# Substitutions in a nanobody against a ribosomal subunit interface protein

## The starting design

The target was a ribosomal subunit interface protein from Candidatus Komeilibacteria, possibly a single domain of it, and the binder was a 125-residue nanobody. All structures and effects on binding here are computed estimates, not measurements.

Target: MEYQVYSKNVFVTDSLSEYLRMKMAHIDKLSVNPIACRVDVSRDAHHRKGEVFRIEINMTVPNRLLRIVEVQSDMRAAIDIATDKLLEQLKKYKSKAIDLRRGFSRLFKRQRRNSR

Starting nanobody: QVQLVESGGGVVQPGRSLRLSCAASGSTSNIRSMGWYRQAPGKQRELVASISIRSGSTNYADSVKGRFTISRDNSKNTMYLQMNSLKPEDTAVYYCYADDIRPLGEGVLRFTTYWGQGTQVTVSS

Computed backbone of the complex, before any changes:
Amino acid sequence: MEYQVYSKNVFVTDSLSEYLRMKMAHIDKLSVNPIACRVDVSRDAHHRKGEVFRIEINMTVPNRLLRIVEVQSDMRAAIDIATDKLLEQLKKYKSKAIDLRRGFSRLFKRQRRNSR
Amino acid sequence: QVQLVESGGGVVQPGRSLRLSCAASGSTSNIRSMGWYRQAPGKQRELVASISIRSGSTNYADSVKGRFTISRDNSKNTMYLQMNSLKPEDTAVYYCYADDIRPLGEGVLRFTTYWGQGTQVTVSS
């Protein structure tokens, strides 16, 4: 898939880029065909320590916008938690879409039988 | 835009070897890593091996360590997976991938993963 990474007050090193790419690759396994995906990474400019690293992921899929926001004391931890949550939401989204198709198929069969 | 074409798949007996090839073409200058995933019937895709373009660092799934070797030739546009001591558990469709990271402007990067069409590897007696 393709996505854009916007950064503010944090330098996205090659190592951090590879970590994000590795975590996002799990989402490609689901074959959900996202319409768009945007990742925002930032650091709180007002504090030196604590939970100052933020990631926001906005993913548009058919009929749904998935938004994850995480704030952590470490950027890799924020990426890890955010991508895990995104993966879980996509699994639920995919499962729900399958159930709706099965429901329509059963209803369509009943209607054809009853029309006679 | 990057195109990936896999070759080298086939049917082999357990204990034999195969070499997969992945040819990359198009705008390849921003590729940061390449590698192989595989997907067996009824399973999710799993990473098999990867190689960093800049550092040459490699990574392998535990299930293939010591048996599989990822490499690139001097052209830098072709990647290989040497698969030795093949087992029935290695049966899958093998997909080449390439990760591209492209600057778009101040503080903006575009991440793109390109995939090949896959090549079937079957290990059976």
């Amino acid at each position: 898939m393709e996505y854009q990474v916007y950064s503010k007050n944090v330098f996205v090193t090659d190592s951090l880029s590879e970590y994000l790419r590795m975590k996002m690759a799990h989402i490609d396994k689901l074959s959900v065909n996202p319409i768009a995906c945007r990742v925002d990474v930032s650091r709180d400019a007002h504090h030196r320590k604590g939970e100052v690293f933020r990631i926001e992921i906005n993913m548009t899929v058919p009929n749904r916008l998935l938004r994850i926001v995480e704030v952590q004391s470490d950027m890799r931890a924020a990426i890890d938690i955010a991508t895990d949550k995104l993966l879980e939401q996509l699994k639920k989204y995919k499962s729900k879409a399958i159930d709706l198709r099965r429901g329509f198929s059963r209803l369509f069969k009943r209607q054809r039988r009853n029309s006679r | 835009q990057v195109q990936l074409v896999e070759s080298g798949g086939g049917v082999v007996q357990p204990g034999r070897s195969l070499r997969l090839s992945c040819a990359a073409s198009g705008s390849t200058s921003n590729i940061r890593s390449m590698g192989w995933y595989r997907q067996a019937p009824g399973k999710q895709r799993e990473l098999v091996a990867s190689i960093s373009i800049r550092s040459g660092s490699t990574n392998y799934a535990d299930s293939v360590k010591g048996r599989f070797t990822i490499s690139r030739d001097n052209s830098k546009n072709t990647m290989y997976l040497q698969m030795n001591s093949l087992k029935p558990e290695d049966t899958a469709v093998y997909y080449c991938y390439a990760d591209d990271i492209r600057p778009l402007g101040e503080g903006v990067l575009r991440f793109t993963t390109y995939w090949g069409q896959g090549t079937q590897v079957t290990v059976s007696s």

Numbering is sequential along each chain, not by an antibody scheme. Residues named up to 29 are the target's, and those from 32 onward are the binder's.

The binder's CDR3 lay along the target's first strand, with G107, L109, F111 and T113 forming backbone hydrogen bonds to target S7, V5, Y3 and M1, respectively. F111 also packed against Y3 and V5 on the strand and S17, L20 and R21 on the neighboring helix. Binder D99 and R32 formed salt bridges with that helix at R21 and D14.

Each candidate was made from the best design so far, the current lead, and its substitutions were kept only if it took over that role.

## S33E, R110S and F111M

With S33E in CDR1 and R110S and F111M in CDR3, predicted association was strongly disfavored relative to the starting design. No reliable pose emerged. Losing the F111 ring and R110's packing on target E2 and Q4 may both have contributed.

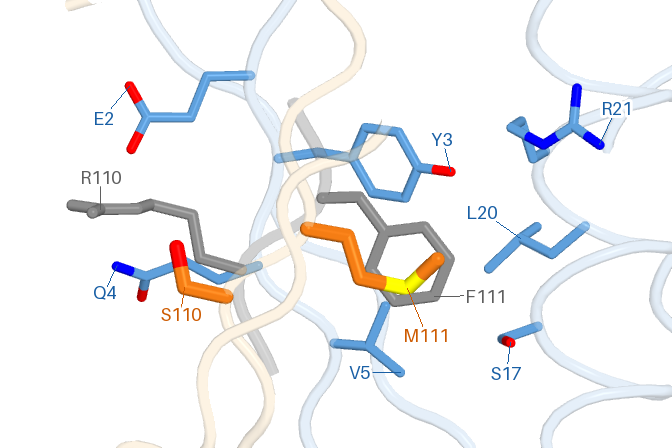
F111M and R110S near target E2, Y3, Q4, V5 and R21, with old side chains gray, new ones orange and target residues blue. Here and below, any dashes link polar atoms that lie close in one sampled model; the description keeps to bonds found in a majority of the models.

## S33Y, I101Q and G107L

The combination of S33Y, I101Q and G107L was predicted to be highly unfavorable. S33 and I101 had only grazed the target helix, while G107 bonded to target S7. The candidate could not be placed with confidence, leaving the cause unclear.

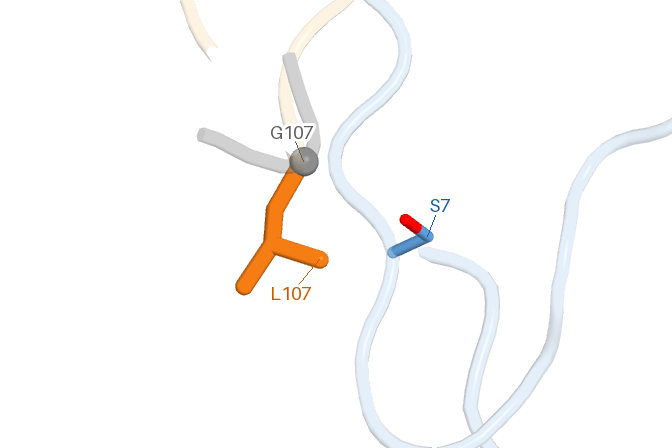
G107L beside target S7.

## I101R and T113D

The modelled grip of the I101R, T113D variant loosened. R101 bonded to target D14, S17 and the V12 backbone, and D113 formed a salt bridge with R21. However, the pose changed and position 113 lost its backbone bond to M1, which may have outweighed those gains.

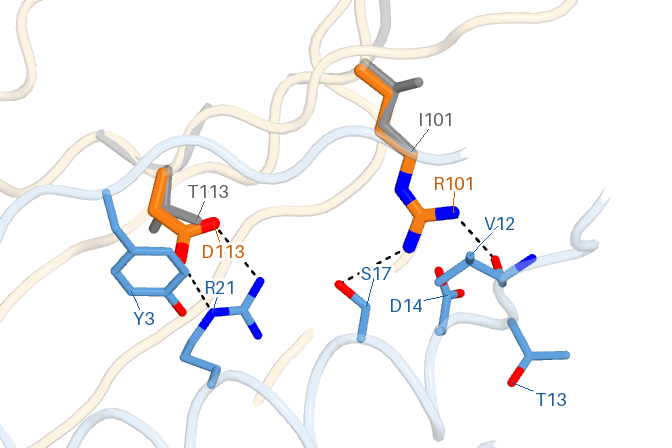
I101R and T113D near target V12, D14, S17 and R21, with the old binder laid onto the new pose.

## T113K

The T113K variant's predicted affinity increased. Lysine kept the backbone bond to target M1 and added packing and a salt bridge with D28, which probably compensated for its nearness to the positive R21. This candidate became the current lead.

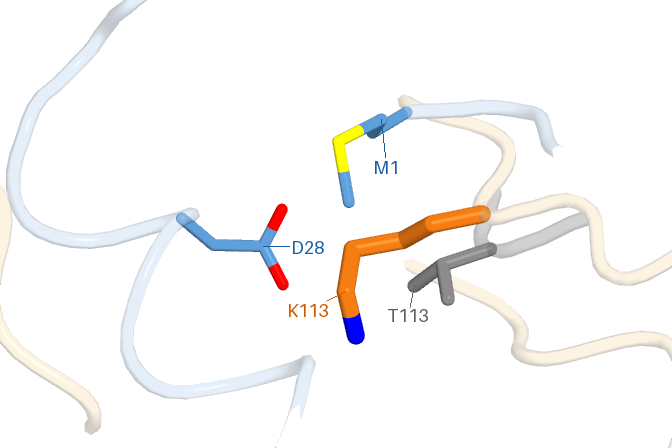
T113K with target M1 and D28.

## R110L and F111V

Together, R110L and F111V greatly weakened predicted binding. L110 touched target E2 but no longer Q4. V111 kept its hold on Y3 but lost V5, S17, L20 and R21, suggesting that valine was too short to span strand and helix.

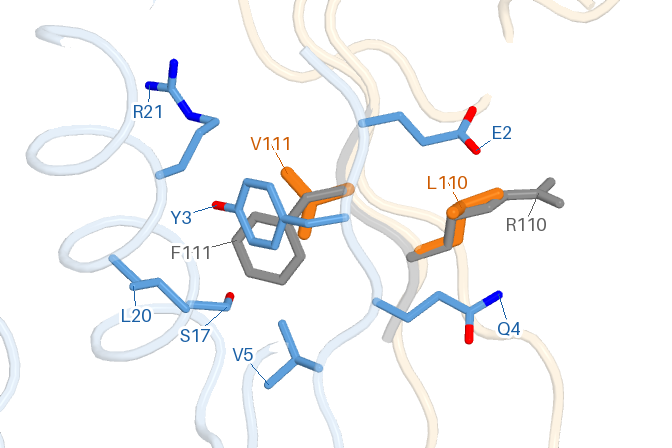
F111V and R110L near target E2, Y3, Q4, V5, L20 and R21.

## D99F

For the binder carrying D99F, computed association was strongly disfavored relative to the current lead. Phenylalanine still packed on target R21 but could not form the salt bridge, and K113 lost its backbone bond to M1. R21 had apparently needed its acidic partner.

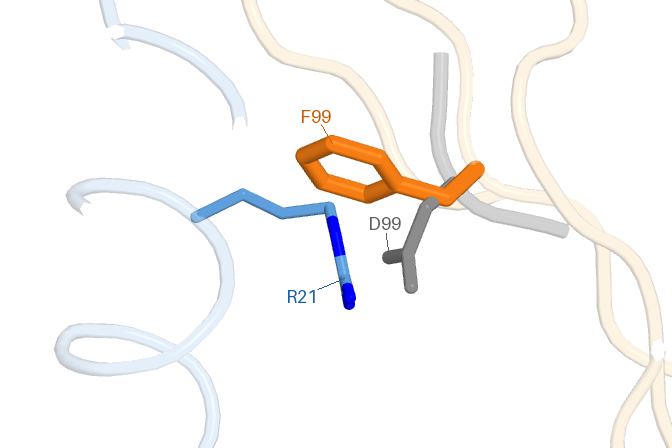
D99F beside target R21.

## F111A and K113I

Pairing F111A with K113I was very unfavorable in the prediction, and no dependable pose was found. The substitutions removed both the ring between the target's strand and helix and the charge that paired with D28, so their costs could not be separated.

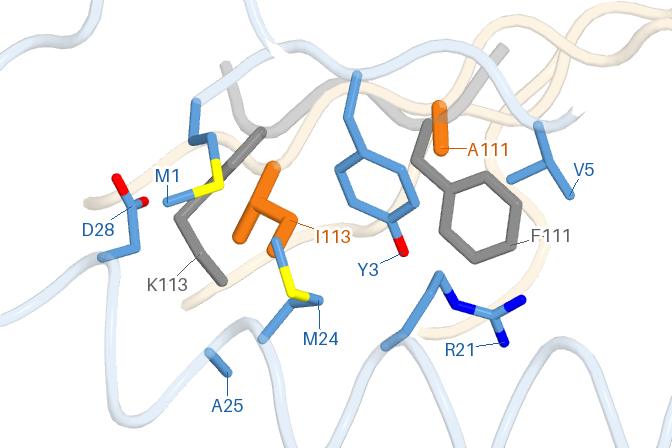
F111A and K113I near target M1, Y3, V5, R21 and D28.

## I101R and G107R

With I101R and G107R, the predicted grip tightened. R101 gave up isoleucine's packing on target R21 for a salt bridge with E18, while R107 kept glycine's bonds to S7 and added packing there. Either gain could have offset the loss of L109's contact with V12 and F111's with L20. Both substitutions entered the current lead.

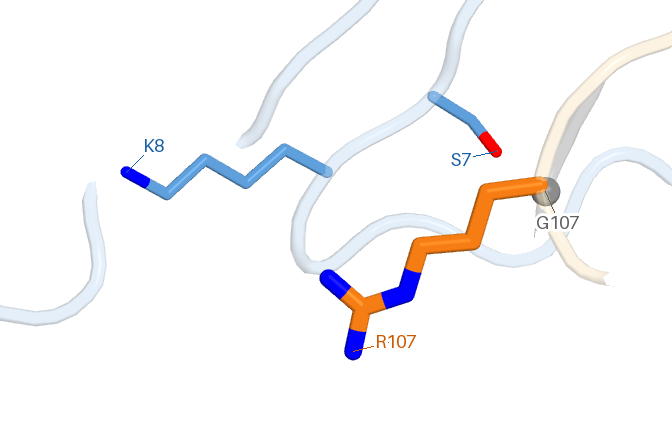
G107R beside target S7 and K8.

## D99F, V108L and K113D

Expected affinity increased with D99F, V108L and K113D, and all three were carried forward. D113 kept the backbone bond to target M1 and took over the R21 salt bridge, although it lay near the like-charged D28. F99 packed on S17, E18 and R21, and the longer L108 reached Q4 as well as Y6. R101 left E18, which now bonded to binder S33.

D99F alone had been costly, and aspartate at 113 had fared poorly while D99 remained. One inference is that the two positions worked together, with 113 supplying the charge and freeing 99 to pack, although V108L may also have helped.

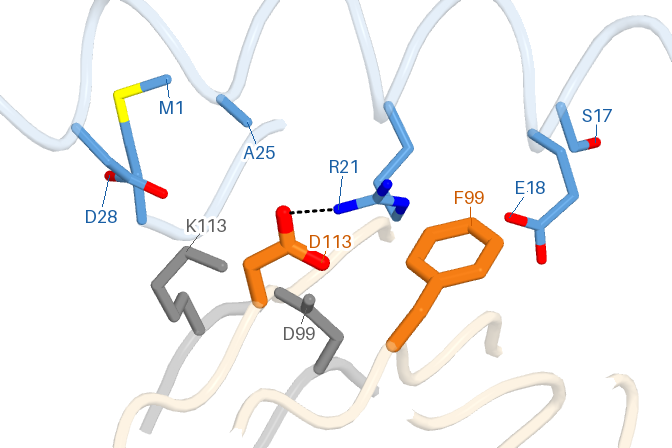
K113D and D99F near target M1, S17, E18, R21 and D28.

## F99Y and F111P

F99Y with F111P sharply weakened modelled binding and left the pose uncertain. Proline lacks the amide hydrogen used in strand pairing, so it plausibly disrupted the bonding to target Y3, besides removing the aromatic ring. The tyrosine's effect could not be judged separately.

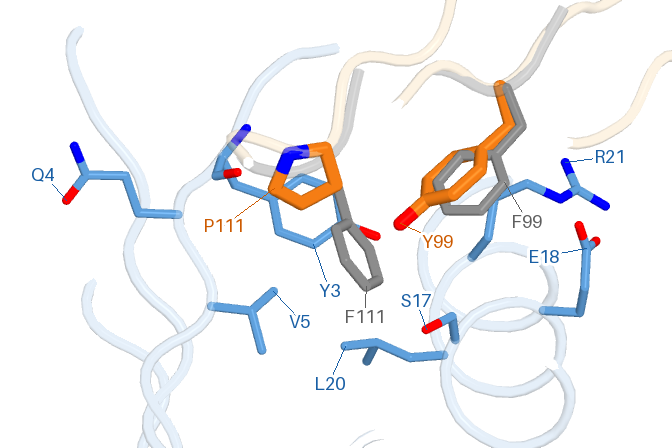
F111P and F99Y near target Y3, V5, S17, E18 and R21, with the variant laid onto the earlier design's pose.

## F99H and R110I

For the binder with F99H and R110I, predicted association was less favored than for the current lead. I110 added packing on target Q4, but the smaller, more polar H99 touched only R21, and R101 lost its hydrogen bonds to V12 and S17. Poorer coverage of the helix was a plausible cause.

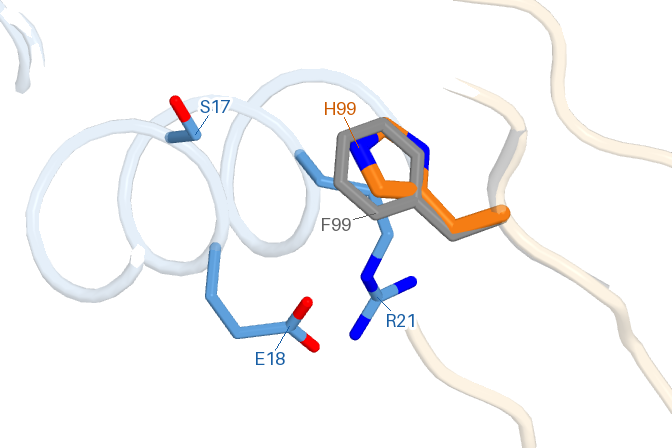
F99H near target S17, E18 and R21.

## S33H and T112I

The pair S33H and T112I was computed to be unfavorable. H33 packed on target D14 and E18 but lost serine's hydrogen bond to E18. I112 still touched E2 but had no hydroxyl to bond with it. These acidic residues seemed better served by small hydrogen-bond donors.

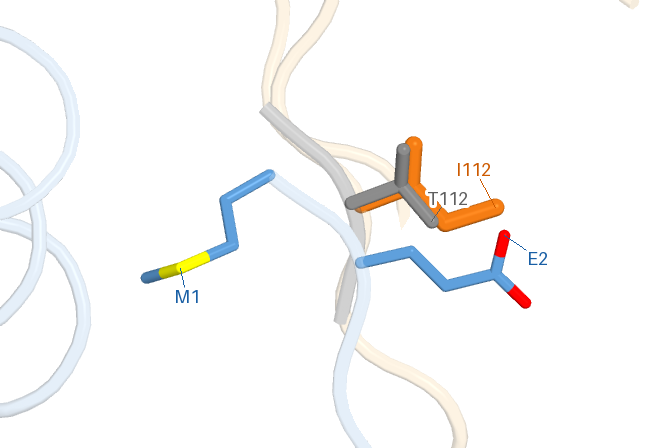
T112I beside target M1 and E2.

## Y97N and L109K

The predicted grip of the Y97N, L109K variant slackened. N97 replaced packing on target R21 with a hydrogen bond, while binder Y37 lost its own bond to R21. K109 preserved the backbone pairing with V5 but lost contact with V12, a nonpolar residue probably better matched by leucine.

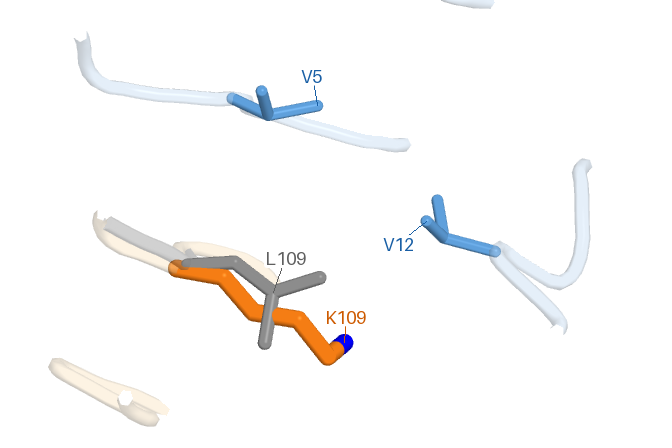
L109K near target V5 and V12.

## F99L, R107G and F111L

With F99L, R107G and F111L, modelled affinity fell steeply. L99 lost target S17 and E18, G107 lost its packing on Y6 and S7, and L111 fell short of L20. The backbone bonds at 107 and 111 survived, suggesting that strand pairing needed side-chain packing to support it.

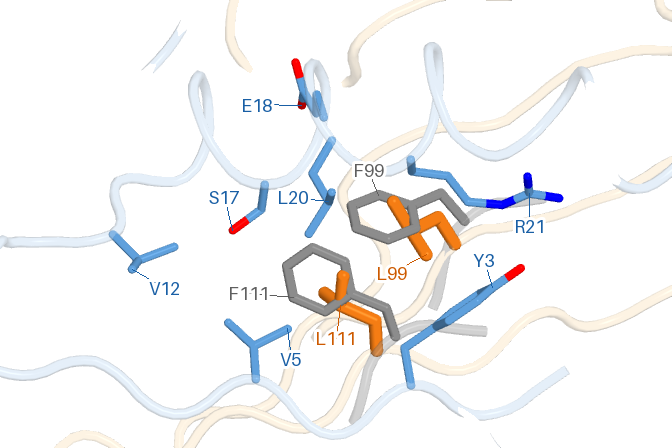
F111L and F99L near target Y3, V5, S17, E18, L20 and R21.

## Y97D, L109V and D113H

Y97D, L109V and D113H together weakened predicted binding considerably. H113 lost the salt bridge with target R21, and D97 formed one in place of tyrosine's packing. The shorter V109 missed V12. Supplying the acid from position 97 was evidently not enough in this combination.

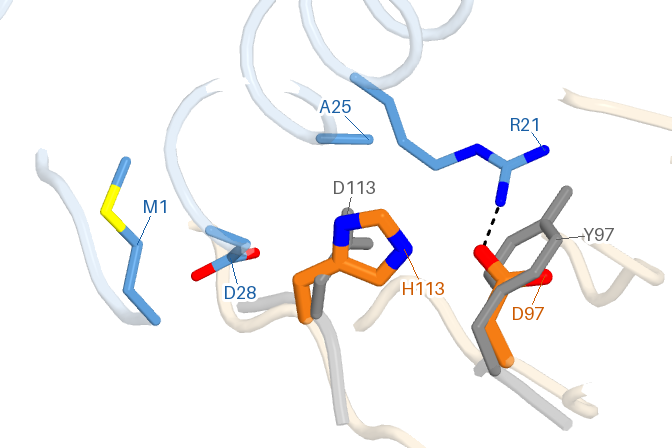
D113H and Y97D near target M1, R21 and D28.

## What the predictions favor

The best design arose from the D99F, V108L and K113D candidate. It differed from the start by D99F, I101R, G107R, V108L and T113D, and was predicted to bind far better, with a confidently modelled interface.

Final nanobody: QVQLVESGGGVVQPGRSLRLSCAASGSTSNIRSMGWYRQAPGKQRELVASISIRSGSTNYADSVKGRFTISRDNSKNTMYLQMNSLKPEDTAVYYCYAFDRRPLGERLLRFTDYWGQGTQVTVSS

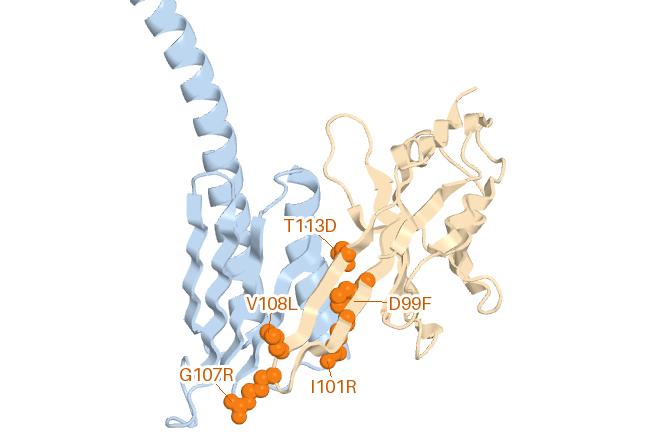
The whole final complex, with the target pale blue, the binder pale orange and side chains that differ from the start as orange spheres.

The predictions favored a CDR3 that paired with the target's first strand through binder positions 107, 109, 111 and 113 while covering the adjacent helix. Phenylalanine at 111 bridged the two. Every candidate replacing it fared much worse, though each carried other substitutions too. Leucines at 108 and 109 and arginine at 107 supplied packing along the strand and on V12.

Target R21 was best served by aspartate at 113, with aromatic side chains at 97 and 99 alongside. The target's acidic residues suited arginine at 101 for D14, and the hydroxyls of S33 and T112 for E18 and E2.

The changes to avoid, on these predictions, were shrinking the side chains at 109 or 111, interrupting the strand pairing, trading those hydroxyl bonds for packing alone, and leaving R21 without an acidic partner.